# Minibinder mutations against a molybdopterin synthase catalytic subunit

The target is the molybdopterin synthase catalytic subunit from an Acidobacteriota bacterium.

Target sequence: MPTQELARALKTPGDGALVVFEGIVRNHSGGRRTLYLDYQAYESMAVRKMREVGDWVREHYPIAAIGMIHRLGRLEIGETSVAILVTSAHRHAALEACHEAINRLKRLVPIWKKEYFEDGGVWAEGSTLGEEAKGFAAEPGRKFEAEIAGRAGIRELTD

Starting binder sequence: MTKKEELEKIKEEYDNGEISTKEYIKKLAEFYIKRNGMHKLLIVLHNGDEGDIEIESYKKKEKQ

The predicted pose of the binder on its target:
């Protein structure tokens, strides 16, 4: 993660605060021991949504700069999956903006993880928008039965 | 060149004003993906003077 290098590029002499959030891969989840994670995304939409999160946060909080980094692919225990950096004149705005940014990123950005457990199980989790996108991708030929036909007496007829 | 030396060269280019912030961030992302075994990075940066910087995944999809 280029976190320190990005922090150095964002800071200015006018800043009195830098807040960094890192999401770190834990060795367990839901009582099960985790081997590794695999992060996936609808990449062009993910970047667009990350931009929207940053725009919103800069408009609503008196901060100077914000940066967001997310890894994709396989991550090992103890590795950083996501970083958010916020610079500001004062700590209160930076802390609040960072908290809002990570919450919005998790809800709105189509990034999801697969968690591989020591017992051989696999679990997938993602944002609401990411779950919707993954759902469509998983069922590319999905059809809606738009009409229960006017055939006599049959209401379950489709196609 | 070692990966430590390569990273320091990128930092020096930025510090000396030889590359923009946007180019610096792009070189950093490429370095971390190529040299440090990261698969892909998504980076979005909002700063005042240089505008917004977006850096998409650098790991190419398989050739068609």
């Amino acid at each position: 993660m280029p976190t320190q290098e990005l922090a150095r590029a964002l800071k200015t002499p006018g800043d009195g605060a830098l807040v960094v959030f890192e999401g770190i891969v834990r060795n367990h989840s839901g009582g099960r021991r985790t081997l590794y994670l695999d992060y996936q995304a609808y990449e062009s939409m993910a970047v667009r949504k990350m931009r929207e999160v940053g725009d919103w946060v800069r408009e609503h909080y008196p901060i100077a700069a914000i940066g967001m980094i997310h890894r994709l692919g396989r991550l090992e225990i103890g590795e950083t999956s996501v970083a958010i950096l916020v610079t500001s004149a004062h700590r209160h705005a930076a802390l609040e903006a960072c908290h809002e940014a990570i919450n919005r990123l998790k809800r709105l950005v189509p990034i999801w993880k697969k968690e591989y457990f020591e017992d051989g199980g696999v679990w997938a989790e993602g944002s609401t928008l990411g779950e919707e996108a993954k759902g469509f991708a998983a069922e590319p030929g999905r059809k809606f039965e738009a009409e229960i036909a006017g055939r006599a007496g049959i209401r379950e007829l489709t196609d | 060149m070692t990966k430590k030396e390569e990273l320091e060269k990128i930092k020096e280019e930025y510090d000396n004003g030889e590359i923009s912030t946007k180019e610096y961030i792009k070189k950093l992302a490429e370095f971390y993906i190529k040299r440090n075994g990261m698969h892909k990075l998504l980076i979005v940066l909002h700063n005042g003077d240089e505008g917004d910087i977006e850096i998409e995944s650098y790991k190419k999809k398989e050739k068609q």

All structures, and all judgments of whether a mutation helps, harms or preserves binding, are computed rather than measured.

## 1. Y32N

Binder Y32, in the second helix, rests against target M1, P2 and E5 and donates a hydrogen bond to E5. The predicted affinity class for Y32N is compromised, so the starting design remains the parent sequence.

N32 keeps P2 and hydrogen-bonds to the backbone of M1, but no longer reaches E5. The short amide probably covers the target's N-terminus less well than the aromatic ring.

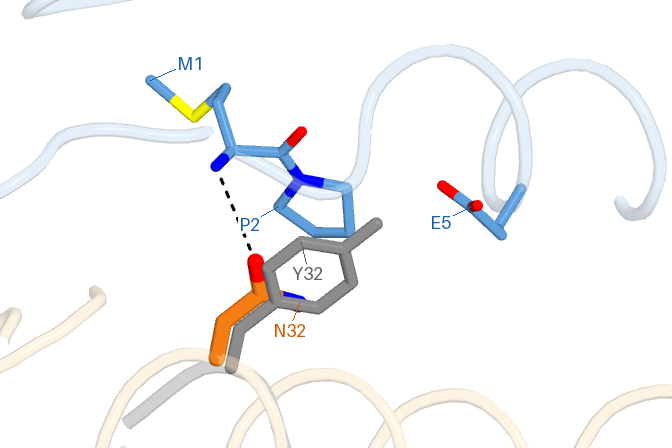
Y32N beside target M1, P2 and E5, with the old side chain in gray, the new one in orange and target residues in blue. Only one of the repeated predictions is pictured each time, with dashes for its possible hydrogen bonds; the description keeps to bonds found in a majority of the models.

## 2. I25P + Y32H + K40L

Binder I25, also in the second helix, contacts target L6, and Y32 covers the N-terminus. K40, in the first strand, forms a salt bridge with target E43 and a backbone hydrogen bond with L72. Under I25P + Y32H + K40L, the modelled interface becomes neither stronger nor weaker, and the parent sequence stays.

The binder shifts on the target. P25 touches L6 and A9, H32 retains only P2, and L40 grazes I69 through L72, while binder H39 takes over the backbone bond to L72. Gains and losses may cancel, but the individual effects cannot be separated.

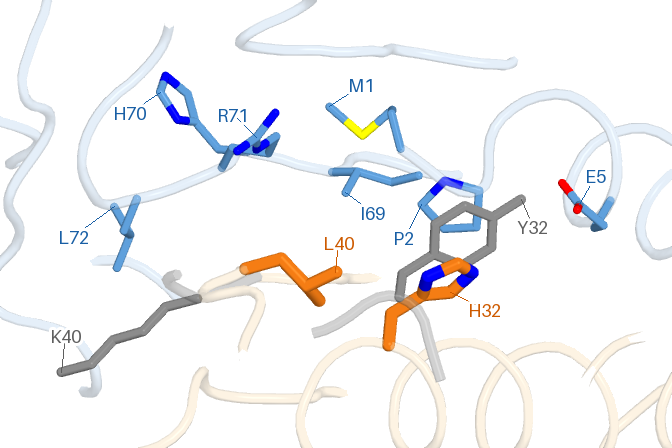
K40L and Y32H with target M1, P2, E5 and I69 through L72.

## 3. M38P + L42I + H46P

Binder M38, in a loop, touches target M1 and R71. In the first strand, L42 lies against target V47, M50 and L72, and H46 against R51, G54, D55, R58 and I66. Their backbones pair with target H70 and I66, respectively. Once M38P + L42I + H46P is in the sequence, affinity is expected to be lower, and the candidate is dropped.

No reliable binding pose emerges. Proline lacks an amide hydrogen and could interrupt strand pairing at position 46, although the other mutations may contribute.

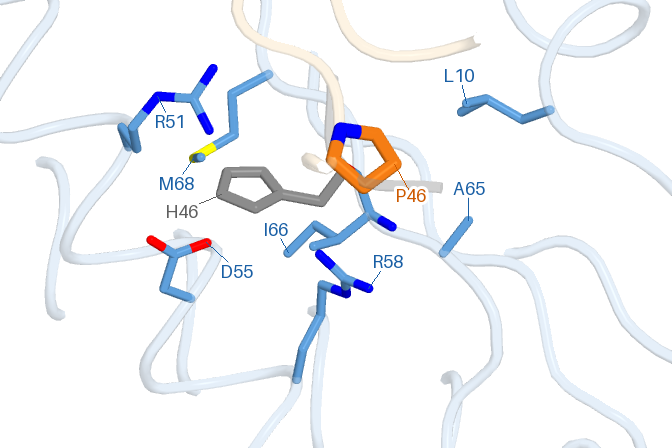
H46P with nearby target residues including R51, D55, R58 and I66.

## 4. Y24V + Y32I + H46Y

Binder Y24, in the second helix, contacts target A9. Y32 hydrogen-bonds to target E5, and H46 to D55 and the backbone of R51. According to the structural model, Y24V + Y32I + H46Y decreases binding, so the parent sequence is unchanged.

The binder's placement is too uncertain to assign new contacts. Removing aromatic surface from the helix while enlarging residue 46 could disturb both regions, but no single cause is identifiable.

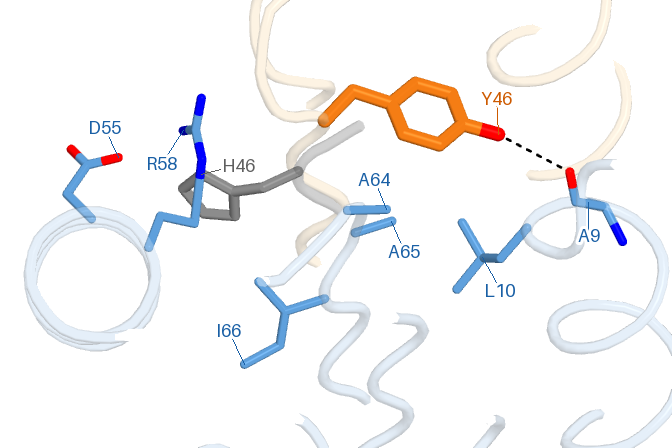
H46Y with nearby target residues including D55, R58 and I66.

## 5. H46R

Binder H46 sits between the target strand carrying I66 and the helix carrying R51, D55 and R58. The computed affinity class for H46R is essentially unaltered, and the mutation is not adopted.

R46 keeps the backbone bond to I66 and forms a salt bridge with D55, but brings a positive charge close to target R51. Attraction and repulsion plausibly offset each other on this surface of mixed charge.

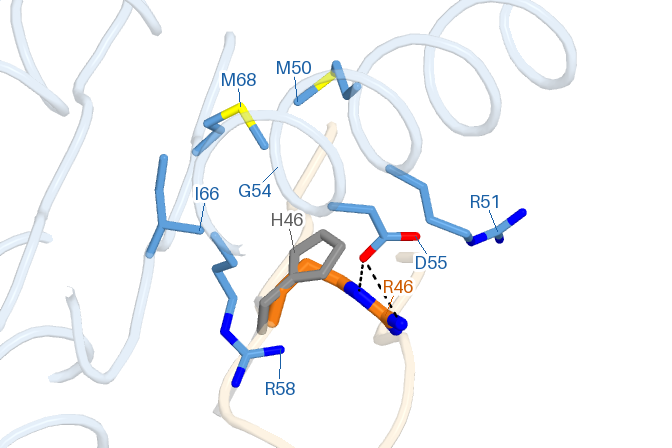
H46R among target R51, G54, D55, R58 and I66.

## 6. K40G

Binder K40 lies against target E43 and L72, pairing with the charge of the former and the backbone of the latter. Under K40G, the interface is predicted to become stronger, and this candidate becomes the parent sequence.

G40 retains only the backbone bond to L72, and binder L42 now reaches E43. The salt bridge is evidently dispensable in the model. Glycine may let the start of the strand settle more easily, though the contacts alone do not establish this.

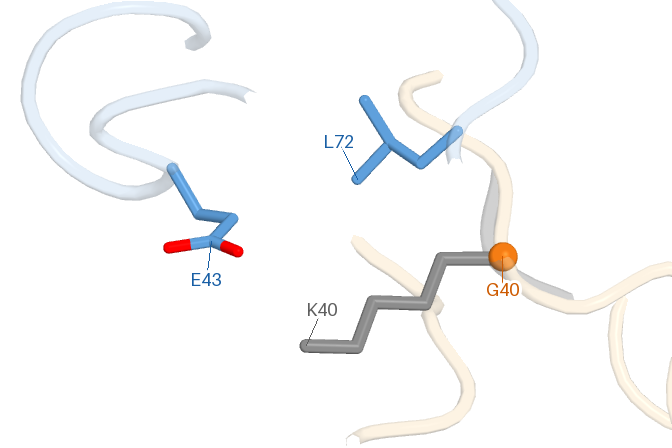
K40G beside target E43 and L72.

## 7. I43V + G48Y + E56K

In the parent sequence, binder I43 in the first strand lightly brushes target P2, L6, M68 and I69, and loop residue G48 skims R58. E56, in the second strand, rests on target V47. Once I43V + G48Y + E56K is introduced, predicted affinity is lower, and none of these mutations is kept.

Y48 makes only marginal contact with R58 and A64, V43 no longer reaches P2, and K56 largely withdraws from V47. Binder Y32 also loses target M1. Looser packing is a possible explanation, without implicating any one mutation.

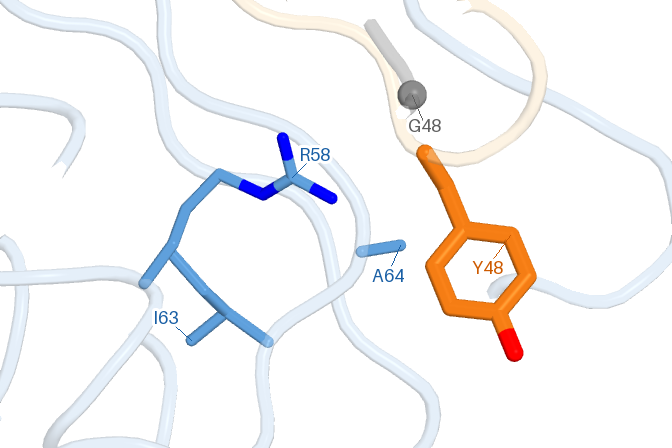
G48Y near target R58, I63 and A64.

## 8. H46L

Binder H46 still hydrogen-bonds to target D55 and the backbone of R51 while filling the space beside G54, R58 and I66. According to the structural model, H46L increases binding, and it joins K40G in the parent sequence.

L46 gives up the side-chain hydrogen bonds but keeps the same neighbors and the backbone bond to I66. Binder I55 gains contact with target V47 and R51, while binder E54 loses its salt bridge to R51. Leucine probably suits the nonpolar surface formed by I66, G54 and the arginine stems, despite the charged groups nearby.

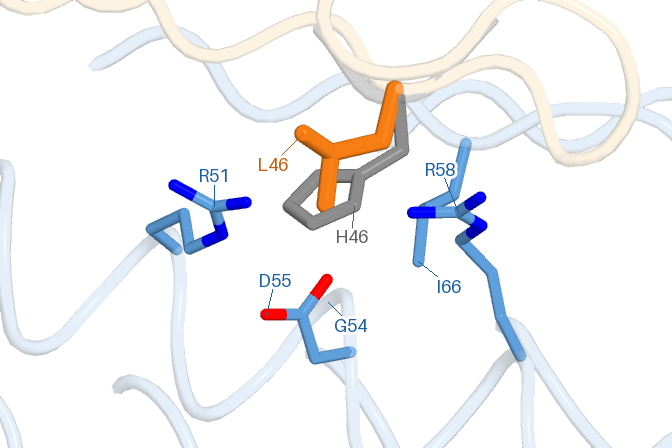
H46L among target R51, G54, D55, R58 and I66.

## 9. H39D + N47L + G48K

These binder residues occupy the loops flanking the first strand. H39 touches target L72 and G73, N47 grazes R58, A64 and A65, and G48 makes a backbone hydrogen bond with A64. The predicted affinity class for H39D + N47L + G48K is improved, and all three mutations enter the parent sequence.

D39 contacts G73 and hydrogen-bonds to the backbone of target R74. L47 reaches target L10, K48 rests on A64, and binder D52 gains a salt bridge with R58. Better anchoring at both ends of the strand is a reasonable inference, but the credit belongs to the combination.

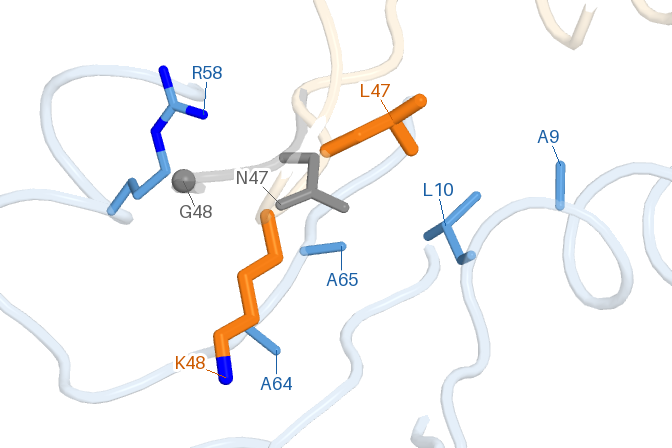
N47L and G48K with target A9, L10, R58, A64 and A65.

## 10. D15P

Binder D15, in the first helix, forms a salt bridge with target R8. Under D15P, the modelled interface becomes weaker, so aspartate stays.

P15 has no persistent target contact, and binder Y24 loses its contacts with target E5 and A9. The missing charge pair and proline's tendency to distort helices are both plausible causes.

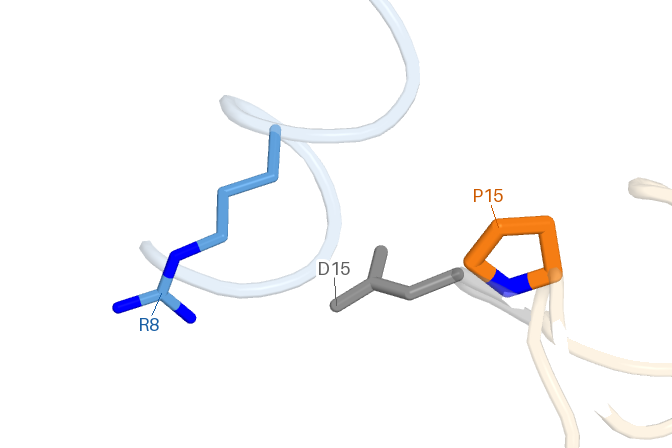
D15P beside target R8.

## 11. Y14H + D39N + L46W

Binder Y14, in the first helix, lightly touches target R8 and A9. D39 bonds to the backbone of target R74, and L46 occupies the site beside G54 and I66. Once Y14H + D39N + L46W is in the sequence, affinity is expected to be much lower, and the candidate is set aside.

H14 only grazes A9, and N39 loses the bond to R74. W46 reaches target M68 and hydrogen-bonds to D55, while binder K11 and Y24 lose target E5. The indole may be too bulky for its site, but its effect cannot be separated from the other mutations.

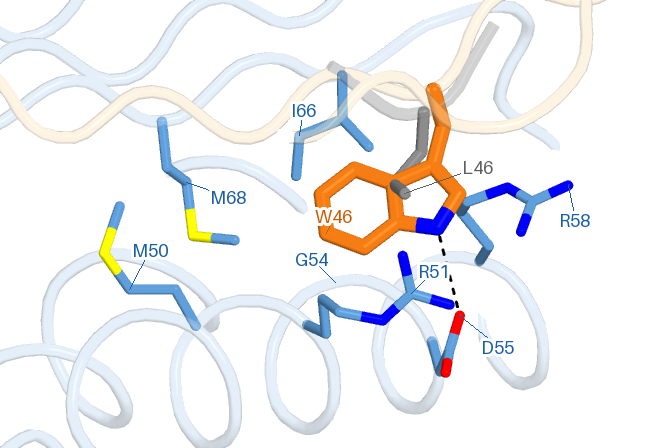
L46W with target R51, G54, D55, R58, I66 and M68.

## 12. L46H

Binder L46 contacts target R51, G54, D55, R58 and I66, and this mutation restores the original histidine. According to the structural model, L46H leaves binding about the same, and the parent sequence keeps leucine.

H46 recovers its hydrogen bonds to D55 and the R51 backbone, while binder D52 loses its salt bridge to R51. Leucine's earlier advantage does not recur, which suggests that it depends on the surrounding sequence, since altered at positions 39, 47 and 48.

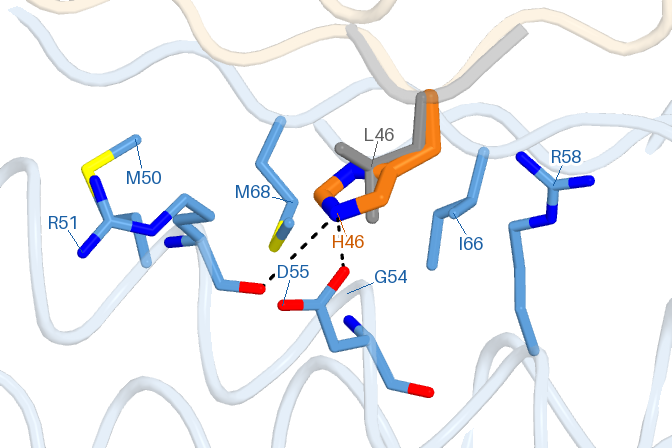
L46H among target R51, G54, D55, R58 and I66.

## 13. I25K

Binder I25 makes a nonpolar contact with target L6. The predicted affinity class for I25K is severely compromised, and isoleucine is retained.

K25 leaves L6 and only skims target A9, L10 and T12. Binder K11 loses target E5, and the salt bridge between binder D15 and target R8 disappears. A charged side chain probably cannot sit against L6 and displaces the helices. Nonpolar proline kept that contact in candidate 2, consistent with this reading.

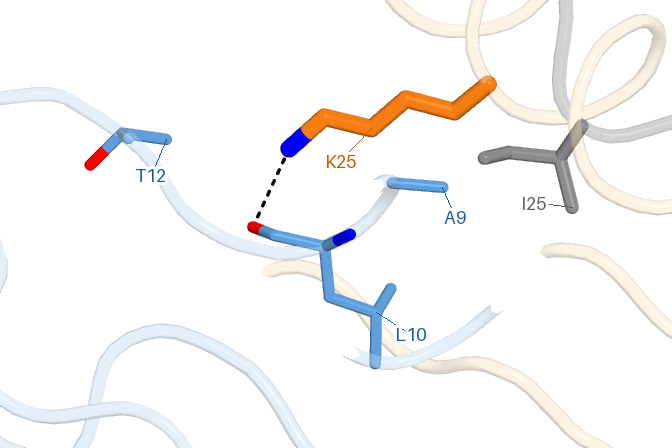
I25K near target A9, L10 and T12, with the old binder superimposed on the new pose.

## 14. L42P

Binder L42 rests on target V47, M50 and L72 and pairs with the backbone of H70. Under L42P, the interface is predicted to become far weaker, so the parent sequence stands.

The binder moves, and P42 retains only V47. The bond to H70 is gone, as is the distant salt bridge between binder D15 and target R8. Proline likely disrupts strand pairing and removes a hydrophobic anchor at the same time.

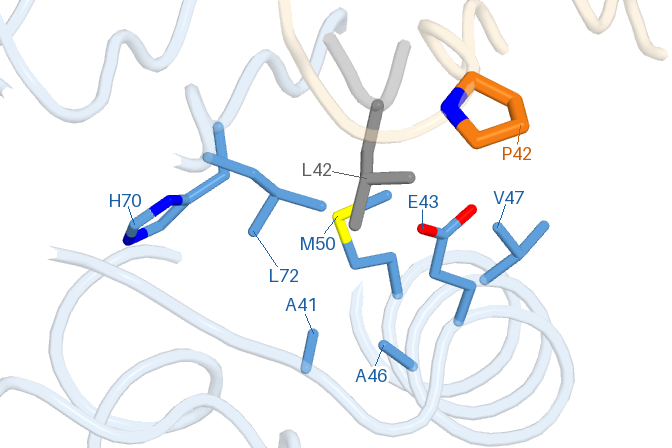
L42P with nearby target residues including V47, M50, H70 and L72.

## 15. F31V + L41M + K61E

Binder L41, in the first strand, contacts target I69 and R71. F31 in the second helix and K61 in the tail have no lasting target contact. Once F31V + L41M + K61E is introduced, computed affinity is roughly unchanged, and the mutations are not carried forward.

M41 keeps I69 and exchanges R71 for target P2, while V31 and E61 stay off the interface. Swapping one hydrophobic side chain for another of similar size probably preserves the fit.

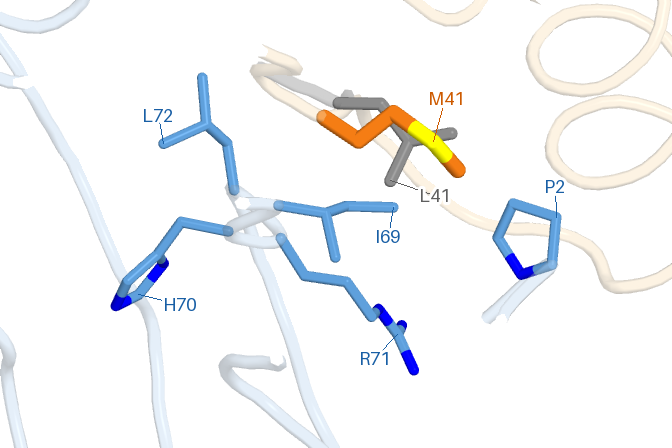
L41M with target P2 and I69 through L72.

## 16. Y14W

Binder Y14 makes only light contact with target R8 and A9. According to the structural model, Y14W leaves binding largely unaffected, and tyrosine stays.

W14 sits more fully against both residues, but binder Y24 loses target E5 and A9. The larger ring may simply replace contact that Y24 had supplied.

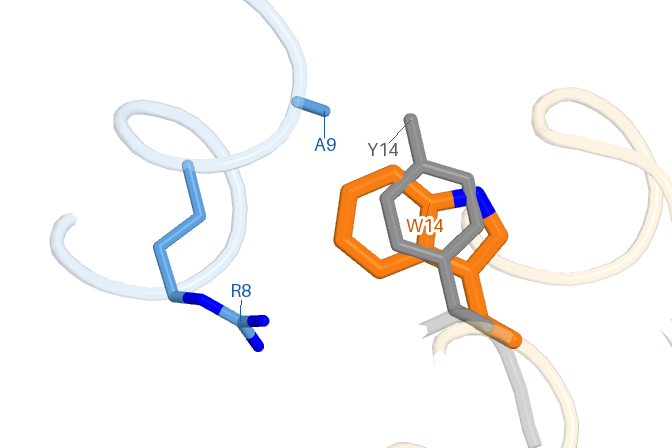
Y14W beside target R8 and A9.

## Final design and target preferences

The best design is candidate 9, carrying H39D + K40G + H46L + N47L + G48K. It is predicted to bind far better than the starting design, with a confidently modelled interface.

Final binder sequence: MTKKEELEKIKEEYDNGEISTKEYIKKLAEFYIKRNGMDGLLIVLLLKDEGDIEIESYKKKEKQ

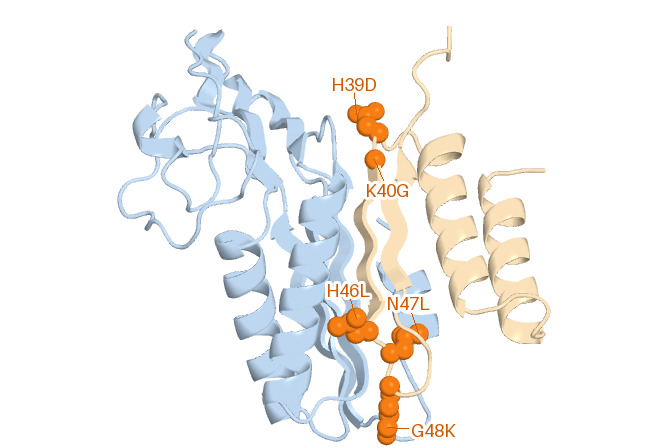
The final complex, with the target in pale blue, the binder in pale orange and side chains that differ from the start as orange spheres.

The predictions favor a binder strand that pairs with the target's backbone, through binder positions 40, 42, 44 and 46 to target L72, H70, M68 and I66. Hydrophobic L42 and V44 cover target M50 and its neighbors. Glycine is preferred to lysine at position 40. Position 46 suits a medium-sized side chain such as leucine or histidine, and arginine is also tolerated. At the strand's ends, D39, L47 and K48 are favored as a set.

Against the target's N-terminal helix, the predictions favor a nonpolar residue at binder position 25 for target L6, tyrosine over asparagine at 32 for the surface around P2, and aspartate at 15 for R8. Extra salt bridges or a larger ring do not necessarily help.

The predictions argue most clearly against lysine at position 25 and proline at 42, and also against proline at 15. Proline, tyrosine and tryptophan at 46 warrant caution, although each was tested only alongside other mutations.